A binder for this site has to pair with an exposed backbone edge, cover the nonpolar side chains beside it, and accommodate charged groups close by. The target is Stage III sporulation protein AH from Eubacteriales, possibly a single domain of it, and the binder is a 66-residue miniprotein. All structures and binding effects here are computed, not measured.

Target sequence: MFIRTNPKGEVYRDLIDLAFEICDTFILVVRNDISTTENVDYVLEKLNPSLKEVKKQFQWASIIVCSDISASVYYYHTDDNAKKILKESANSLHQWVQPNLPEDLSFIKNNELWLSNTAHEYESYILTDDSEEILKIWNIKGLDIQFS

Starting binder: QSEFFNPPPYVAVSPAMKRRIARLLGQGLSEDEMVRLARENYRKGREQRRFAAALYWQAKRRRAAQ

In the starting model, binder residues 9 to 13 form backbone hydrogen bonds with the target's Ser62, Ile64 and Cys66. The binder's third helix lies over this stretch and extends arginines toward the target's Glu121 and Glu123. Each candidate is made from, and compared with, the best design so far, called the incumbent.

The first candidate changes Ala54 to Glu in the binder's third helix, where the methyl group rests against the target's Ile64. Binding is expected to decrease sharply. No reliable complex emerges, plausibly because burying a carboxylate against a hydrocarbon costs it its water without supplying a partner.

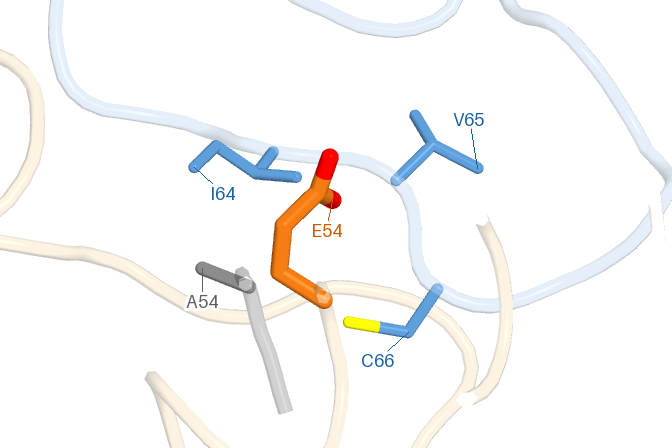
Ala54 to Glu near the target's Ile64, Val65 and Cys66, with the old side chain gray, the new one orange and target residues blue. These views use one predicted model apiece and draw its polar contacts as dashes; only those that persist from model to model count as bonds in the text.

Changing Ala54 to Trp offers the same Ile64 a large aromatic ring instead. Predicted affinity goes down, and the binding geometry is again uncertain. Since both charged and aromatic replacements lose, space is probably limiting here.

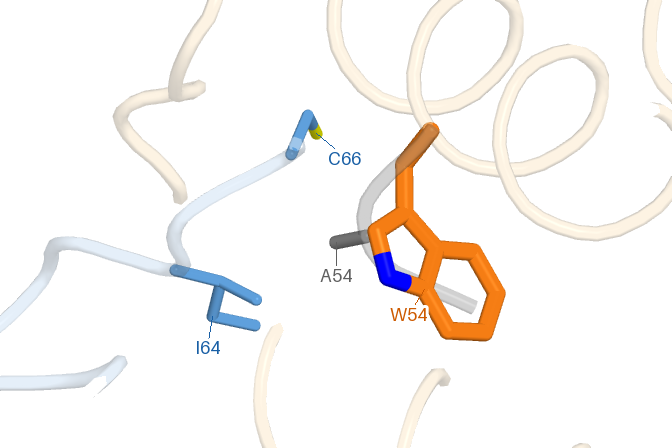
Ala54 to Trp near the target's Ile64 and Cys66.

Next, Val11 to Ala comes with Gly45 to Glu. The binder's Val11 pairs its backbone with the target's Ile64 and touches Cys66, while Gly45, in the third helix, has no lasting contact. The pair greatly reduces predicted binding and leaves no dependable model. Alanine may weaken the strand, or glutamate may disturb the helix; the effects cannot be separated.

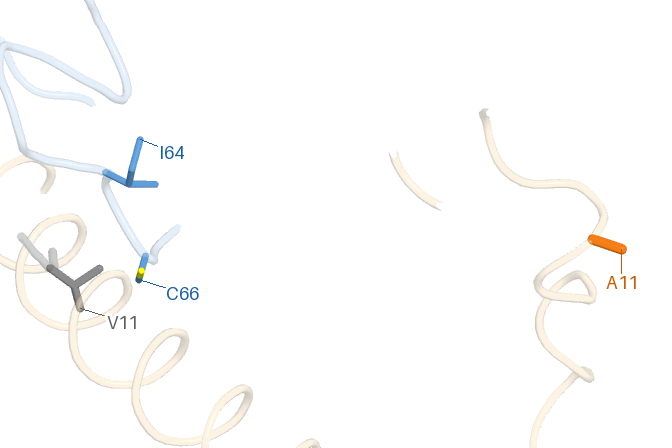
Val11 to Ala, overlaid on the earlier design's pose, with the target's Ile64 and Cys66.

Ala52 to Gly alters a third-helix position that makes no regular contact with the target. This is predicted to leave a poorer binder, with no clear placement. Glycine's flexibility may destabilize the helix that carries several interface residues.

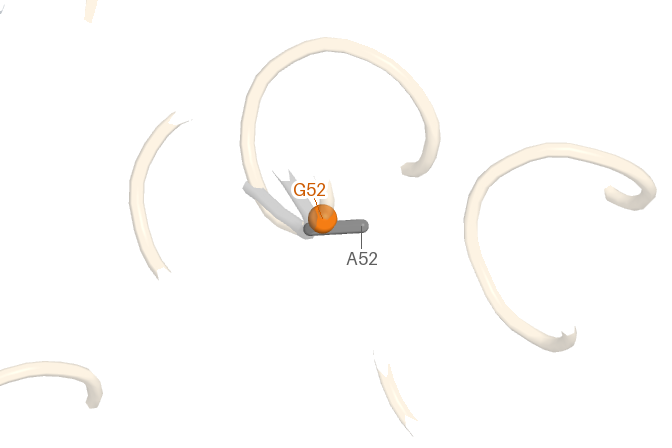
Ala52 to Gly, with no target residue near enough to draw.

Lys44 to Ser changes a loop residue just before the third helix, also without a persistent target contact. It likely favors complex formation strongly, and the candidate becomes the incumbent. Serine does not engage the target either, so contacts do not explain the gain. An effect on the loop's shape is one possibility.

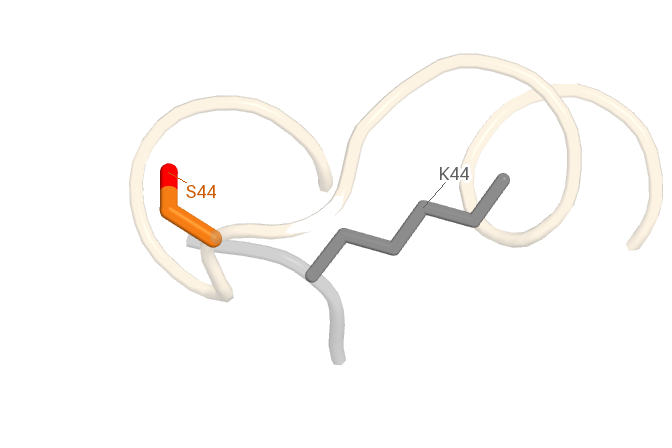
Lys44 to Ser, with the old binder overlaid on the new pose and no target residue within drawing range.

With Ser44 carried forward, consider Tyr10 to Glu in the binder's strand. The tyrosine hydrogen-bonds to the target's Arg31 and His120 and lies against both, as well as Ile63 and Val65. Binding is expected to fall steeply, and no trustworthy arrangement is found. Glutamate could in principle pair with Arg31, but it probably cannot replace the ring's broad packing surface.

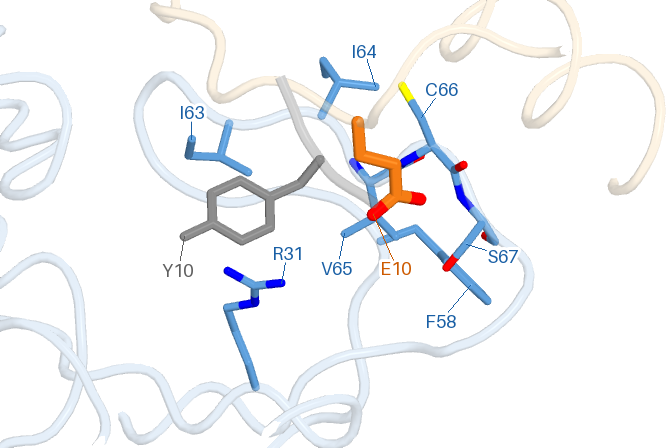
Tyr10 to Glu, overlaid on the earlier pose, with target residues including Arg31, Ile63 and Val65.

Tyr10 to Lys replaces the same ring, together with Pro15 to Val in the binder's first helix, where proline touches the target's Tyr125 and Leu127. Predicted affinity drops a long way, and the complex is poorly defined. Losing the ring and bringing a positive charge toward Arg31 could suffice, though the valine may contribute.

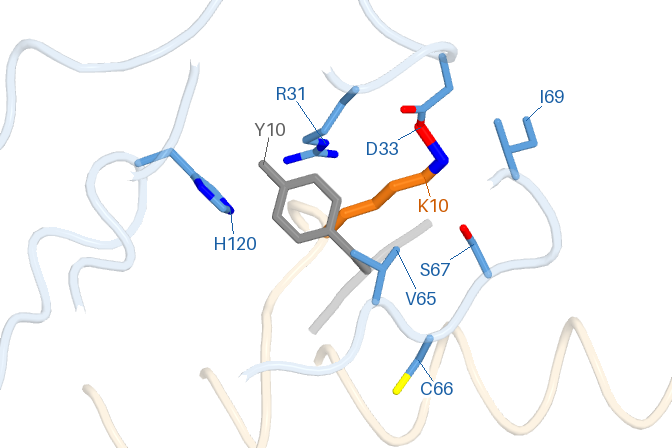
Tyr10 to Lys, with target residues including Arg31, Val65 and His120.

Arg46 to Ile removes a third-helix side chain that forms salt bridges with the target's Glu121 and Glu123. It does essentially nothing to predicted binding, and the incumbent stays. Isoleucine makes no sustained contact, which suggests that these bridges add little, perhaps because the binder's Arg50 reaches the same glutamates.

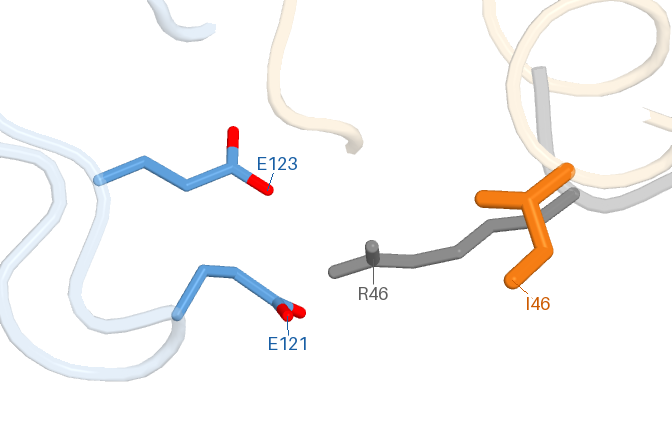
Arg46 to Ile beside the target's Glu121 and Glu123.

Pro15 to Gly is paired with Ala54 to Leu, altering the contacts with the target's Tyr125 and Leu127 and with its Ile64, respectively. The result is predicted to be a much poorer binder, with no settled position on the target. Crowding at position 54 would fit the earlier candidates, but glycine may also loosen the first helix.

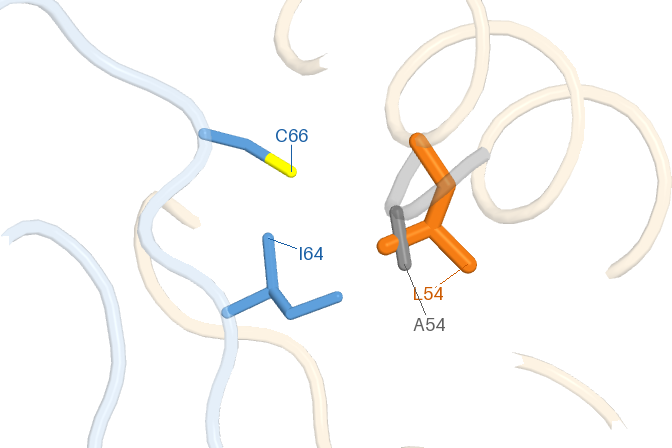
Ala54 to Leu near the target's Ile64 and Cys66.

Arg50 to Gln neutralizes the other third-helix arginine that bridges to the target's Glu121 and Glu123. This likely disfavors complex formation. Glutamine holds neither glutamate, so charge pairing appears to matter more from position 50 than from 46. Similar-looking salt bridges need not be equally valuable.

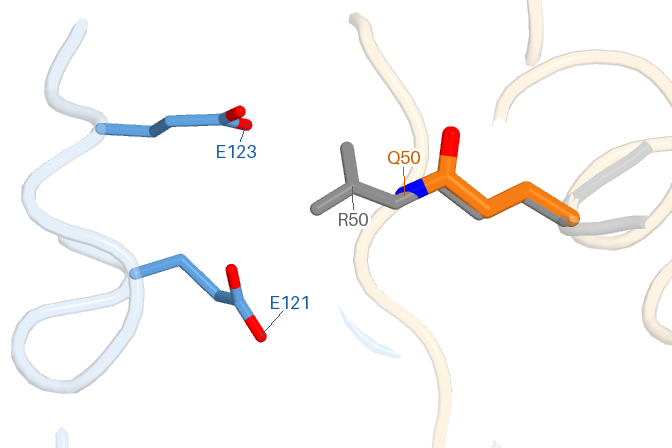
Arg50 to Gln beside the target's Glu121 and Glu123.

Ala12 to Arg lengthens a binder strand residue that touches the target's Thr118. Binding is expected to decrease. The arginine keeps that contact, reaches Glu121 and forms a salt bridge with Glu123. However, the binder's Tyr10 loses its hold on His120, and Arg46 its bridge to Glu123, suggesting that the extra bulk displaces existing interactions.

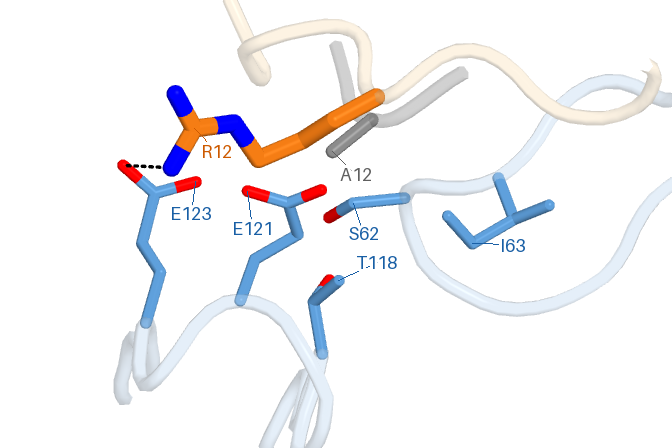
Ala12 to Arg, with target residues including Thr118, Glu121 and Glu123.

Arg50 to Pro returns to the helix position that pairs with the target's Glu121 and Glu123. Predicted affinity goes far down, and no convincing complex forms. Besides removing the charge, proline lacks the backbone NH that a helix needs, which may explain why it costs more than glutamine.

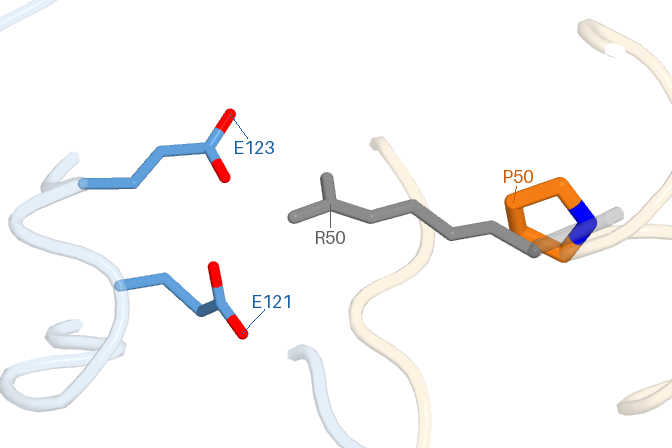
Arg50 to Pro beside the target's Glu121 and Glu123.

Ala12 to Leu puts an uncharged, branched side chain where alanine meets the target's Thr118. It reduces predicted binding, although leucine touches both Thr118 and Glu123. Taken with the arginine result, this suggests that the position favors a small residue and that added contact is not automatically useful.

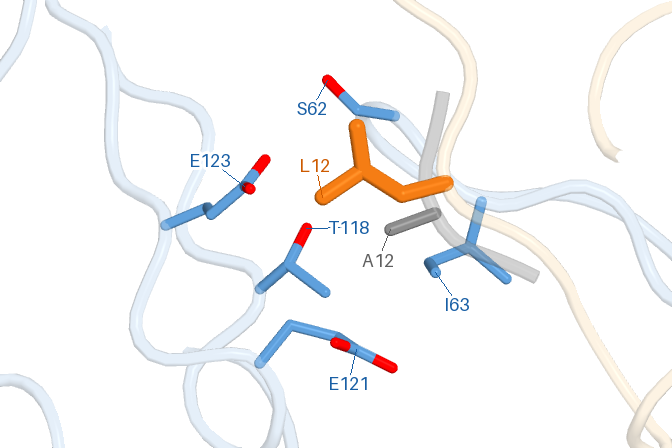
Ala12 to Leu, with target residues including Thr118, Glu121 and Glu123.

Another candidate combines Pro7 to Leu with Val13 to Thr. The binder's loop proline touches the target's Cys66, while the strand valine pairs with the backbone of Ser62 and leans on Ile64. The combination is predicted to give a poorer binder. Leucine makes no lasting contact, and threonine adds hydrogen bonding to Ser62 but leaves Ile64. The polar gain may not repay the lost packing, though neither substitution is tested alone.

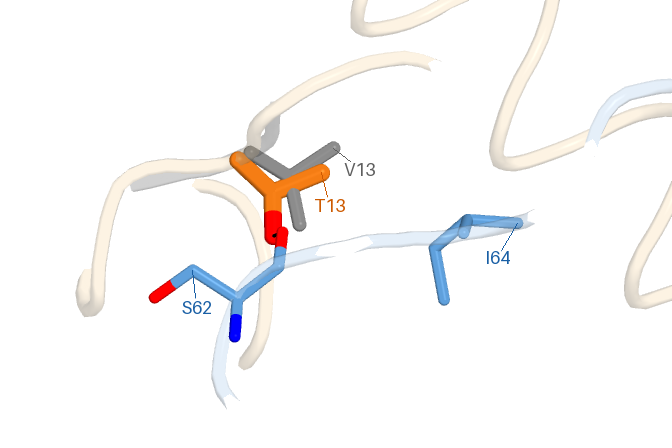
Val13 to Thr beside the target's Ser62 and Ile64.

Tyr10 to Gln comes with Arg61 to Lys. The tyrosine occupies the target's patch around Arg31 and His120; the third-helix arginine lies against Phe58 and hydrogen-bonds to the backbone of Val65 and Ser67. Together they likely disfavor complex formation strongly, and the pose becomes unreliable. Loss of the ring again fits, but lysine may also be unable to reproduce arginine's spread of hydrogen bonds.

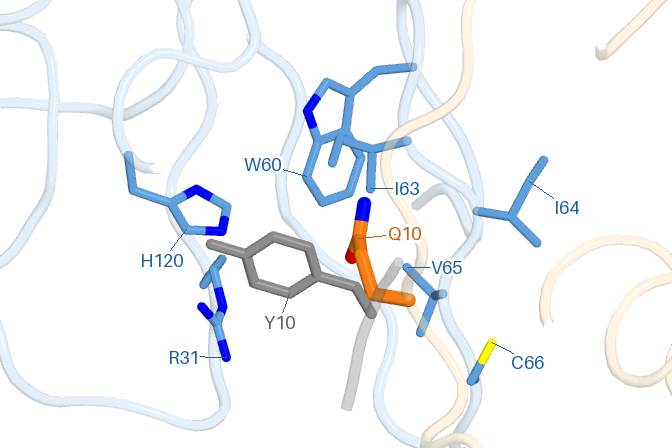
Tyr10 to Gln, overlaid on the earlier pose, with target residues including Arg31, Ile63 and His120.

Pro7 to Ser and Arg50 to Gly together change the residues that meet the target's Cys66 and its glutamate pair. Binding is expected to decrease greatly. Neither new residue engages the target. The binder's Lys18 gains Gln59 and Ile64, but Ala12 loses Thr118, Arg46 loses Glu121 and Trp57 loses Asp68. Lost charge and a more flexible helix may let the interface shift, with serine's share unknown.

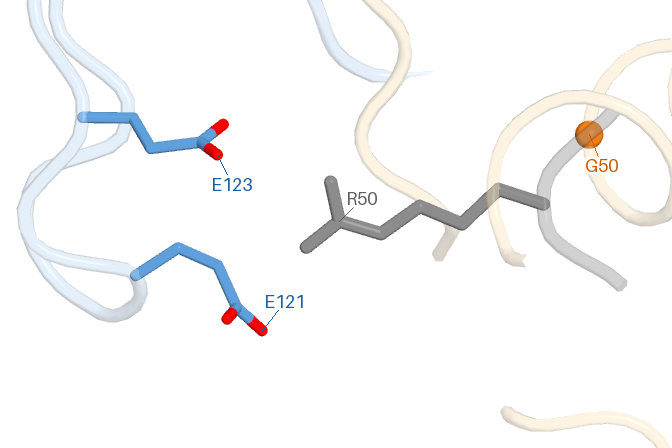
Arg50 to Gly beside the target's Glu121 and Glu123.

Pro15 to Leu is combined with Gln58 to Met. The proline touches the target's Tyr125 and Leu127, while the third-helix glutamine hydrogen-bonds to Gln59 and rests on Ile64. Predicted affinity stays about the same, so the incumbent remains. Methionine keeps only the Ile64 contact, and leucine has no regular partner. Either the lost interactions are minor or the substitutions offset each other.

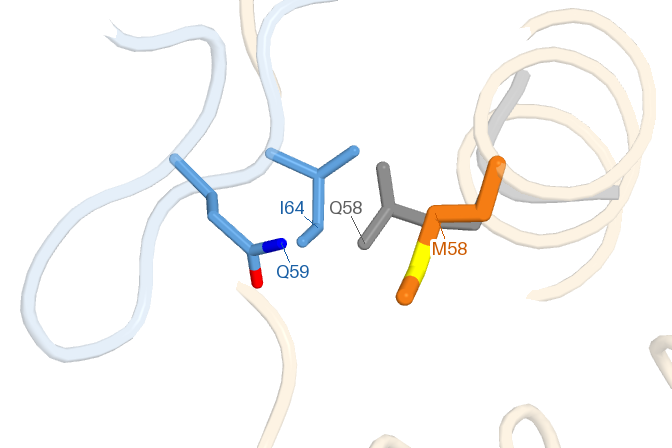
Gln58 to Met beside the target's Gln59 and Ile64.

Pro7 to Gly and Gln58 to Leu alter the loop contact with the target's Cys66 and the helix contacts with Gln59 and Ile64. The pair improves predicted binding and gives a new incumbent. Glycine stays clear of the target, leucine lies against Ile64 without the hydrogen bond, and the binder's Trp57 releases Asp68. Leucine may cover Ile64 more favorably, or glycine may relax the loop; neither can be credited alone.

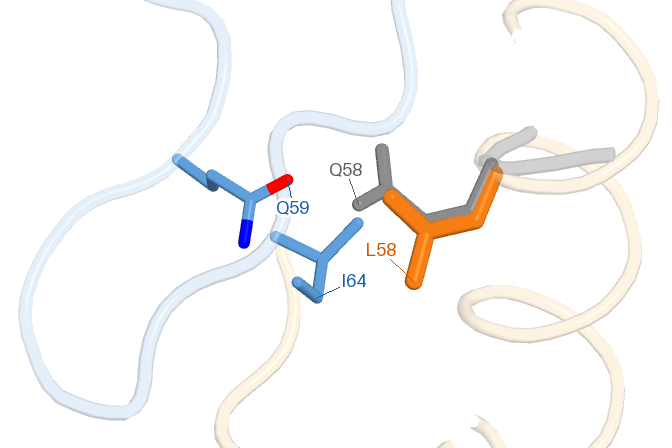
Gln58 to Leu beside the target's Gln59 and Ile64.

On that background, Pro9 to Phe comes with Trp57 to Tyr. The binder's loop proline makes a backbone hydrogen bond with the target's Cys66, and the third-helix tryptophan covers Cys66 and Ser67. This is predicted to leave a poorer binder. Phenylalanine keeps the backbone bond and reaches Asp33, Ser67 and Ile69. Tyrosine still touches Cys66 and hydrogen-bonds to its backbone, but loses Ser67. The new contacts may not compensate for giving up proline's rigidity or tryptophan's larger ring.

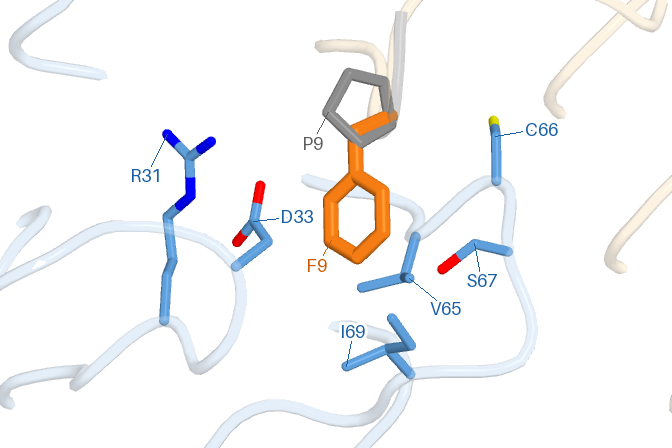
Pro9 to Phe, with target residues including Asp33, Cys66, Ser67 and Ile69.

The best design overall carries Lys44 to Ser, Pro7 to Gly and Gln58 to Leu. It is predicted to bind far better than the start, with a confidently modelled interface.

Final binder: QSEFFNGPPYVAVSPAMKRRIARLLGQGLSEDEMVRLARENYRSGREQRRFAAALYWLAKRRRAAQ

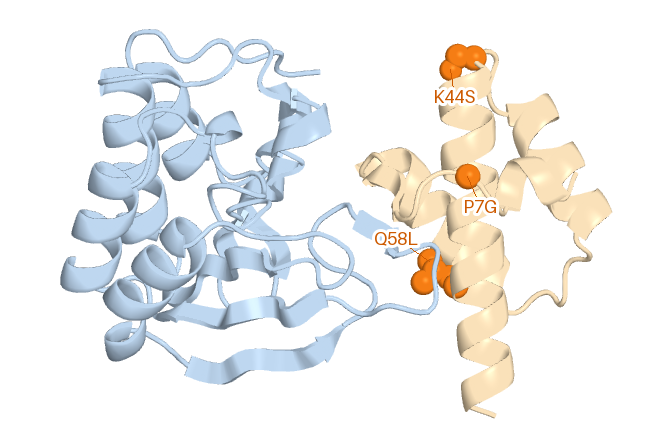
The final complex, with the target pale blue, the binder pale orange and side chains that differ from the start shown as orange spheres.

For this target, the predictions favor a binder strand paired with the backbone of Ser62, Ile64 and Cys66. On the binder, they favor tyrosine at 10, whose ring and hydroxyl suit the target's Arg31, Ile63 and His120, small alanines at 12 and 54, and arginine at 50 facing Glu121 and Glu123. Arg46 appears dispensable, and serine is preferred to lysine at 44 for reasons the contacts leave open.

Evidence from paired substitutions is less certain, but supports leucine at 58 together with glycine at 7, and retaining the binder's Pro9, Val11, Val13, Trp57 and Arg61. The predictions argue against extra bulk at 12 or 54, charged or small polar replacements for Tyr10, and glycine or proline at 50 and glycine at 52 in the third helix.